Side-chain substitutions in a minibinder against a PTS EIIB type-2 domain-containing protein

Target sequence: MAQILLGTVTLRIGLWRRCGTSIRKTDRRSDMTERVTKTASDVKLIVFACEAGMGSSLMGANQLKKMVKKAKLGIAVVHRPVGQLADDADVIVVHQGLAKQAREKVPTAAIVPFVLFMNDPSVKQLVATLKAGEPVVSKI

Starting binder sequence: SQEEREFEAFLPAARAAMAELYERAKRKGKEREARRIYRKFRRLARRRNEDDRDEMMDLFDDMFDLID

In silico complex, binder last:
């Protein structure tokens, strides 16, 4: 019996065009969850970050040091200007007006912005989370 | 040193914050208790001793307990 000839042999040259969506500049962060997450036992260094010469932020830093000491967490707490942030920080506690700079400078850290220099609810929550042994999720 | 500079910046900020909290405690009817805390803070602050920092922060905790 006769062979069935192929109906259509349409060779489509591979479309060089990918889909119409643009490539986003945030690809490195999008390979993970949107937010940096730190296992509580991996948090060794908390940095309280400020603008240079901002004396009121030292009150917040000292309060945080005291809260961590009272909770017996064994976590180092240091105060640094934002310009001196480095990737040794596991968690960065920073005024909300500087939080974007801190995220950009240390994309591997969990960022905890605050609005009150003392008794800030987010800072209290950070310490409670660490006491409970729960993961610290970056707020930005 | 950096520690000295940080304490020098801390101290005037702490004085201002404690004065504000004292006024808040007065408005909440806690002036007698707040005055004892405030006087102790002022005595420590006049010493300008970095070793008193933790005790000054304890007085902030005491003052917040009156207000909350």
């Amino acid at each position: 019996m006769a062979q069935i000839l192929l109906g259509t042999v349409t060779l489509r040259i591979g479309l060089w065009r990918r889909c119409g969506t643009s490539i986003r500049k945030t690809d490195r962060r999008s390979d993970m969850t949107e937010r940096v997450t730190k296992t509580a036992s991996d948090v060794k260094l908390i940095v309280f970050a400020c603008e240079a010469g901002m004396g009121s932020s030292l009150m917040g830093a000292n309060q945080l040091k005291k809260m961590v000491k009272k909770a017996k967490l064994g976590i180092a707490v240091v105060h640094r200007p934002v310009g001196q942030l480095a990737d040794d920080a596991d968690v960065i506690v920073v005024h909300q007006g500087l939080a974007k700079q801190a995220r950009e400078k240390v994309p591997t850290a969990a960022i905890v912005p605050f609005v009150l220099f003392m008794n800030d609810p987010s800072v209290k929550q950070l310490v409670a989370t660490l006491k409970a042994g729960e993961p610290v999720v970056s707020k930005i | 040193s950096q520690e000295e500079r940080e304490f020098e910046a801390f101290l005037p900020a702490a004085r201002a914050a404690m004065a504000e909290l004292y006024e808040r405690a007065k408005r909440k009817g806690k002036e007698r208790e707040a005055r004892r805390i405030y006087r102790k803070f002022r005595r420590l602050a006049r010493r300008r001793n970095e070793d008193d920092r933790d005790e000054m922060m304890d007085l902030f905790d005491d003052m917040f307990d009156l207000i909350d």

All structures and effects on binding described here come from computational prediction, not laboratory measurement.

Round 1. F64M replaces the binder's Phe64, which lies in helix 3 against the target's Met118 and Asn119. The variant is predicted to underperform the working design, at this stage the starting binder. It cannot be placed reliably on the target, perhaps because flexible methionine offers less support than a rigid ring.

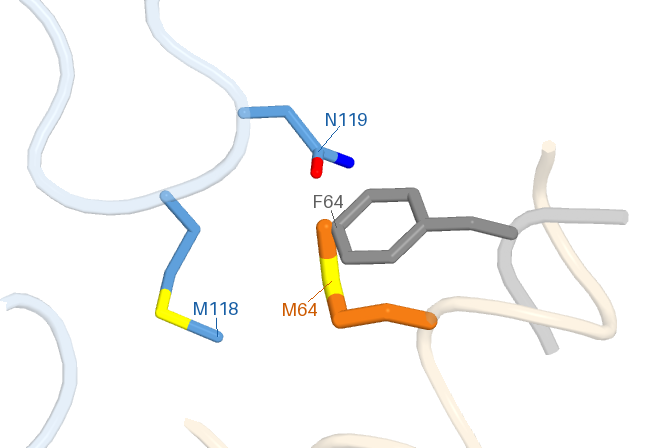
F64M near target Met118 and Asn119, with the old side chain gray, the new one orange and target residues blue. In every panel, a dashed line is a polar contact in that particular model; a bond that most other predictions lack is treated as absent in the text.

Round 2. A17F enlarges Ala17, a helix 1 neighbor of target Met59. This is a predicted gain for binding and enters the working design. The ring keeps Met59 and also reaches target Met118, probably burying more nonpolar surface, although binder Asp58 no longer rests against target Lys66.

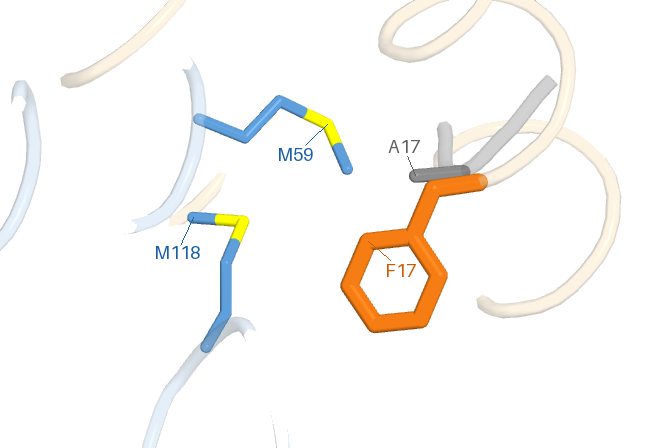
A17F near target Met59 and Met118.

Round 3. D61E lengthens Asp61 in helix 3, a salt-bridge partner of target Lys66. If tested, it is expected to come out behind the working design. Glutamate retains the bridge and adds a hydrogen bond to target Gln63, so the contacts do not explain the loss.

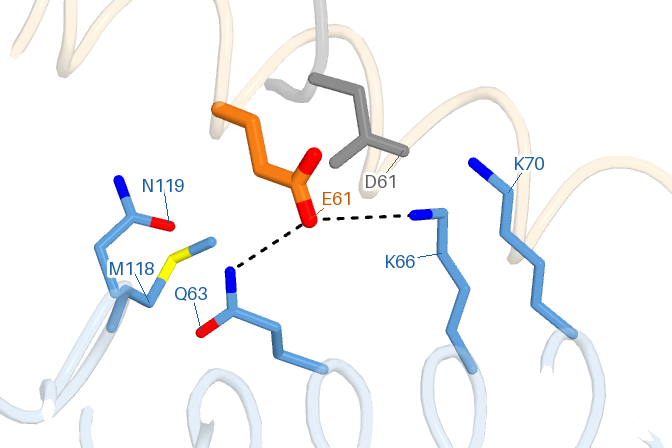
D61E near target Gln63, Lys66 and Lys70.

Round 4. A9I and A14L alter helix 1, where Ala9 grazes target Gly55 and Leu58, and Ala14 meets target Met59. Together they render the modelled binder far less sticky, and it finds no dependable position. Crowding is plausible, but neither substitution can be singled out.

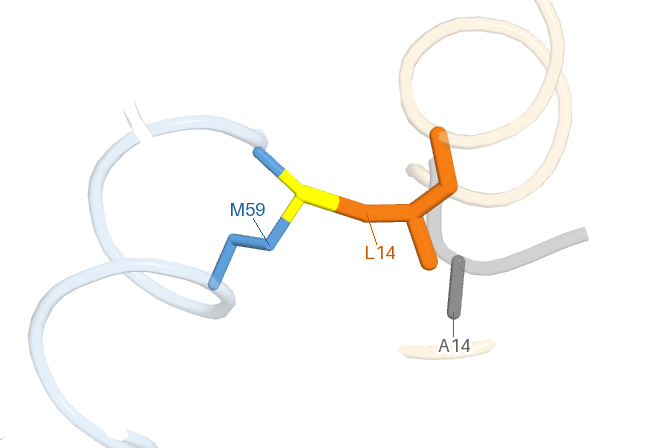
A14L near target Met59.

Round 5. E6M and F10L replace the helix 1 residues Glu6, which touches target Leu58, and Phe10, which touches both Leu58 and Met59. The pair appears in prediction to impair binding severely. The binder's placement becomes uncertain; removing the ring may leave a gap, though the methionine could also be responsible.

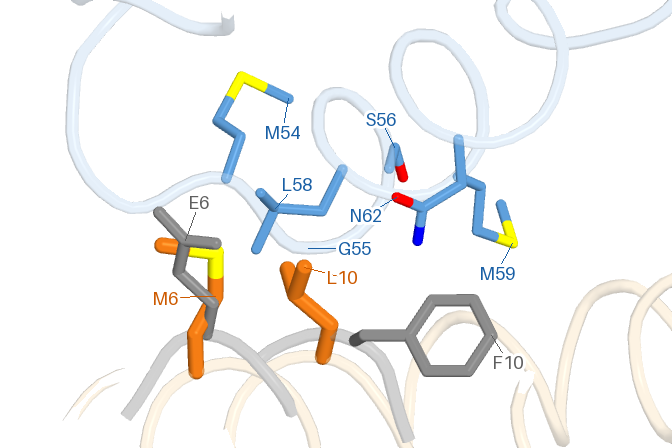
F10L and E6M near target Leu58 and Met59, with the variant laid onto the earlier design's pose.

Round 6. A14M and D58Y change Ala14, beside target Met59, and Asp58 in helix 3, which pairs with target Lys66. The binder carrying both is predicted to fall far short of the working design. No convincing complex forms, and either added bulk or the loss of a complementary charge could account for this.

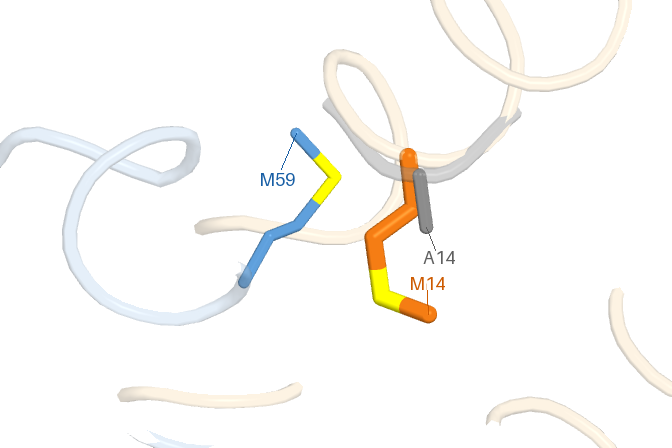
A14M near target Met59, with the variant laid onto the earlier design's pose.

Round 7. F17L and F64W exchange the ring spanning target Met59 and Met118 and the ring against target Met118 and Asn119. The result is a predicted loss for binding. Leu17 keeps only Met59 and Trp64 only Asn119, while binder Arg53 approaches the similarly charged target Lys65. Reduced coverage of Met118 is a likely contributor.

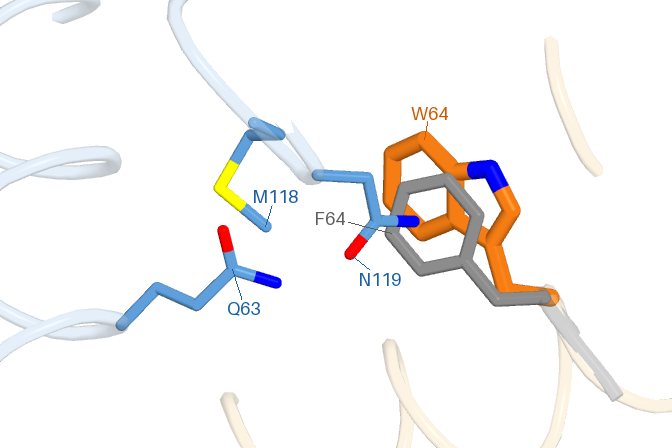
F64W near target Gln63, Met118 and Asn119.

Round 8. F64M again replaces the ring beside target Met118 and Asn119, now with Phe17 present. The variant is expected to finish far behind the working design. Its orientation is unresolved, suggesting that Phe17 cannot stand in for Phe64.

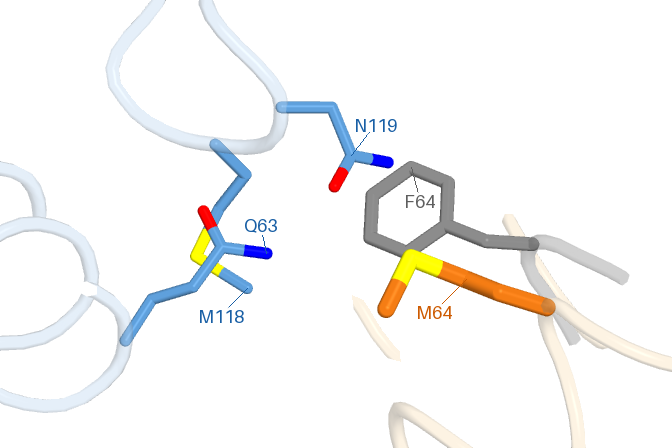
F64M near target Gln63, Met118 and Asn119.

Round 9. A9L and R53I replace Ala9, in faint contact with target Gly55 and Leu58, and Arg53 in helix 3, which just brushes target Asn62. They make the modelled binder much stickier, and both join the working design. Leu9 settles against target Gly53 and Leu58, while Ile53 and binder Phe10 both engage Asn62. Closer nonpolar packing and removal of a positive charge from a lysine-rich neighborhood may each help.

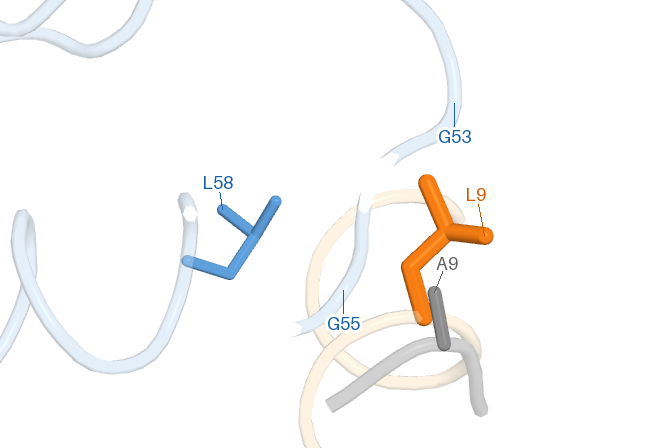
A9L near target Gly53, Gly55 and Leu58.

Round 10. F64M is applied to this updated binder, in which Phe64 still meets target Met118 and Asn119. It appears in the model to weaken binding. Met64 holds Asn119 but not Met118. Binder Phe60 gains target Met59, while binder Ala14 loses it and Phe10 leaves target Asn62, so the ring may help seat the whole interface.

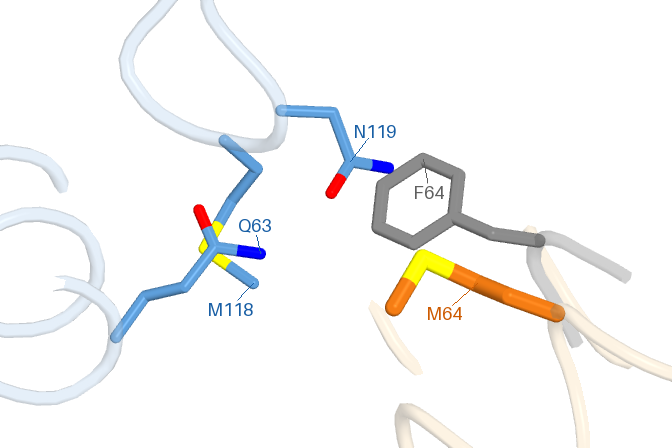
F64M near target Gln63, Met118 and Asn119.

Round 11. A13V and F64D change Ala13 in helix 1, against target Gly55 and Met59, and Phe64, against target Met118 and Asn119. This variant is predicted to underperform the working design by a wide margin and has no trustworthy binding mode. Branched valine may crowd a close approach, and charged aspartate may suit Met118 poorly; their effects are not separated.

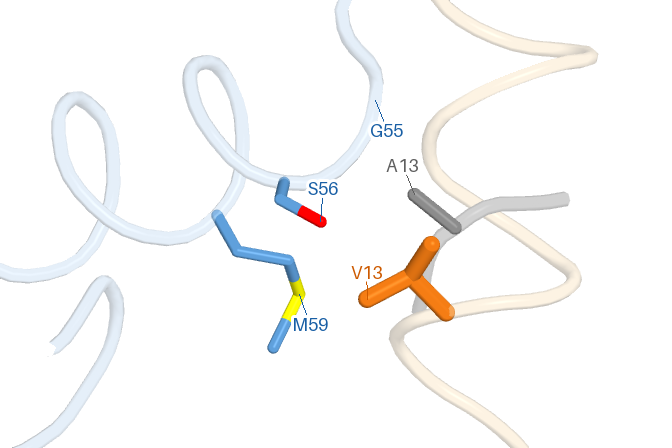
A13V near target Gly55, Ser56 and Met59.

Round 12. E31R and D61E replace Glu31 in helix 2, which has no stable target contact, and Asp61, which pairs with target Lys66. The combination makes little predicted difference to binding and is not retained. Arg31 likewise has no steady partner, and Glu61 pairs with target Lys70 instead, possibly an even trade.

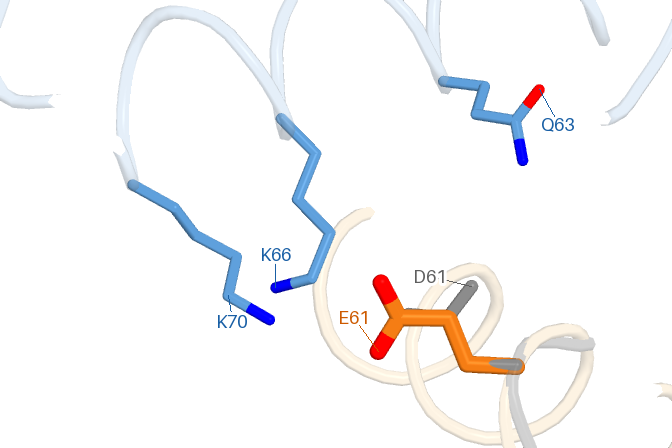
D61E near target Gln63, Lys66 and Lys70.

Round 13. F10W enlarges the ring that sits among target Leu58, Met59 and Asn62. If tested, it is expected to trail the working design badly. The binder has no well-defined place on the target, suggesting that tryptophan is too large for this site.

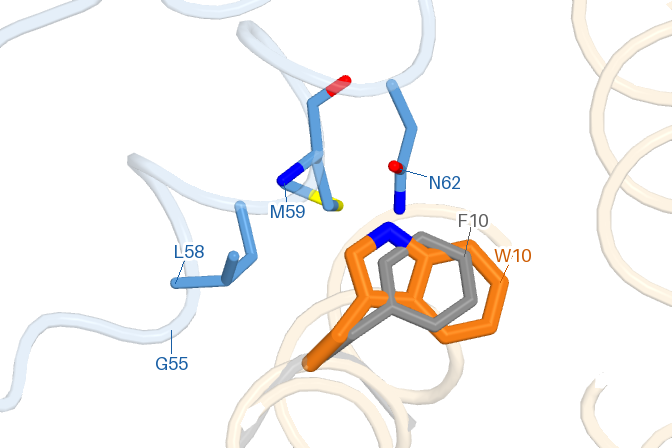
F10W near target Leu58, Met59 and Asn62, with the variant laid onto the earlier design's pose.

Round 14. L9V and F10W shorten Leu9, which meets target Gly53 and Leu58, and enlarge Phe10, which meets target Leu58, Met59 and Asn62. The modelled binder becomes far less sticky. Val9 shifts to target Met54, and Trp10 keeps Leu58 and Met59 but misses Asn62. Binder Ala13 and Ala14 lose Met59 and Ile53 loses Asn62, as though the larger ring props the surfaces apart.

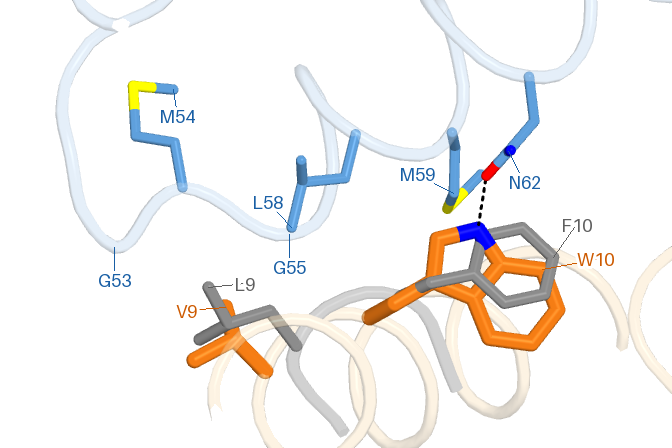
F10W and L9V near target Gly53, Met54, Leu58, Met59 and Asn62.

Round 15. F60I and D61E replace adjacent helix 3 residues: Phe60, against target Met118, and Asp61, paired with target Lys66. They appear in prediction to improve binding, and both enter the working design. Ile60 keeps Met118, and Glu61 keeps its bridge while hydrogen bonding to target Gln63. Binder Asp54 gains contact with Lys66 and Asp58 pairs with target Lys70, although Ala13 loses target Met59 and Phe64 loses target Asn119. Since D61E alone was unfavorable earlier, the smaller residue at 60 may let the helix settle differently, but F60I is not tested alone.

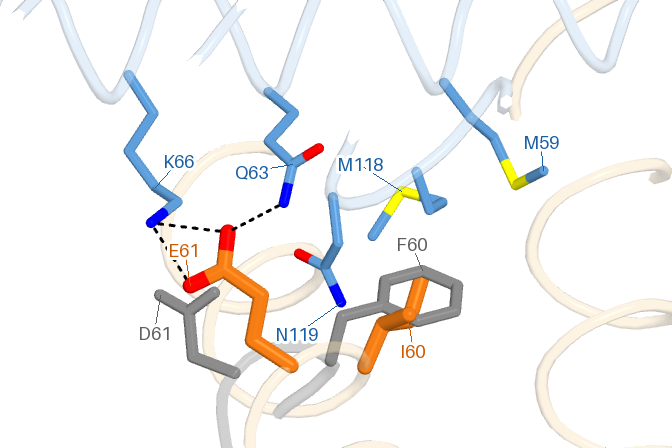
D61E and F60I near target Gln63, Lys66 and Met118.

Round 16. I60V trims Ile60, which rests against target Met118. The variant is predicted roughly to match the working design, so isoleucine stays. Val60 keeps Met118, and both it and binder Met57 now reach target Met59, which may offset the smaller side chain.

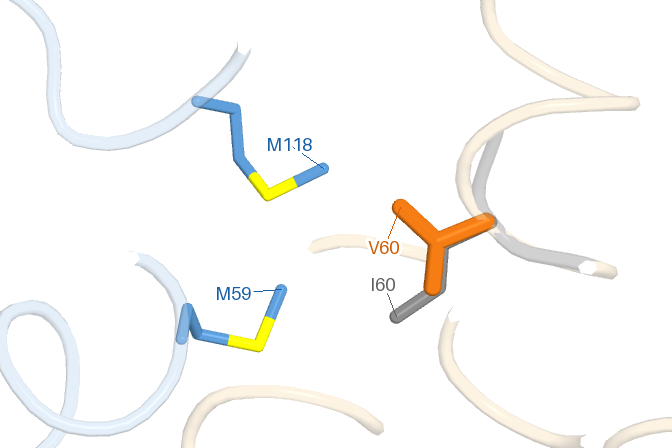
I60V near target Met59 and Met118, with the old binder laid onto the new pose.

Round 17. L9A restores alanine where Leu9 meets target Gly53 and Leu58. This counts as a predicted loss for binding. Ala9 only skims Leu58, binder Glu6 and Phe10 lose that residue, and Ile53 loses target Asn62, although binder Met57 gains target Met59. Leucine therefore seems to contribute in its own right, steadying its neighbors.

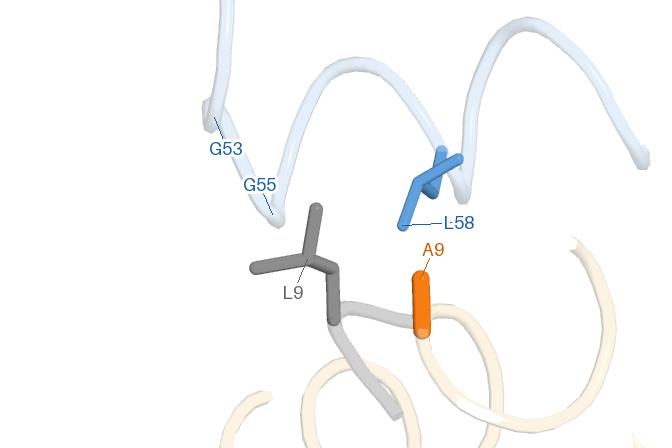
L9A near target Gly53, Gly55 and Leu58.

Round 18. F10Y adds a hydroxyl to the ring among target Leu58, Met59 and Asn62. The variant is expected to come out far behind the working design. Tyr10 retains Leu58 and Met59 but loses Asn62. The hydroxyl may lack room or a hydrogen-bond partner, though the contacts hardly explain so large a drop.

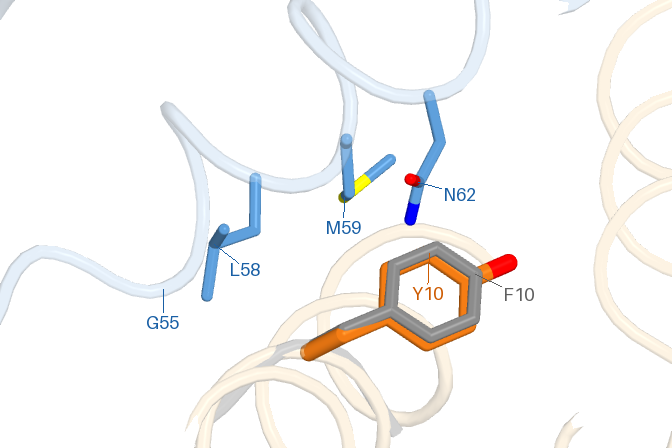
F10Y near target Leu58, Met59 and Asn62.

The best design overall is that of round 15, carrying A9L, A17F, R53I, F60I and D61E. It has a confidently modelled interface and is predicted to bind far better than the starting binder.

Final binder sequence: SQEEREFELFLPAARAFMAELYERAKRKGKEREARRIYRKFRRLARRRNEDDIDEMMDLIEDMFDLID

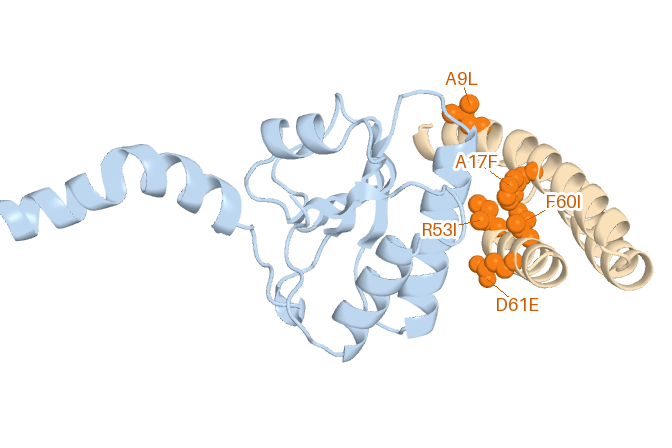
The final complex, with the target pale blue, the binder pale orange and side chains that differ from the start as orange spheres.

Against this target, the predictions favor closely fitted nonpolar side chains over its Leu58, Met59 and Met118. In binder helix 1, that means leucine at 9, phenylalanine at 10 and a phenylalanine at 17 that spans the methionines. Alanine is the safer choice at 13 and 14, although larger residues there were tried only alongside other substitutions.

In helix 3, the predictions favor isoleucine at 53 beside target Asn62, and isoleucine or valine at 60 with phenylalanine at 64 against Met118. Binder Met57, never varied, lies across target Asn62, Gln63, Lys66 and Met118. Acidic side chains at 54, 58 and 61 complement target Lys66, Lys69 and Lys70, with the value of glutamate at 61 depending on its context. The clearest things to avoid are tryptophan or tyrosine at binder position 10, methionine at 64 and a return to alanine at 9.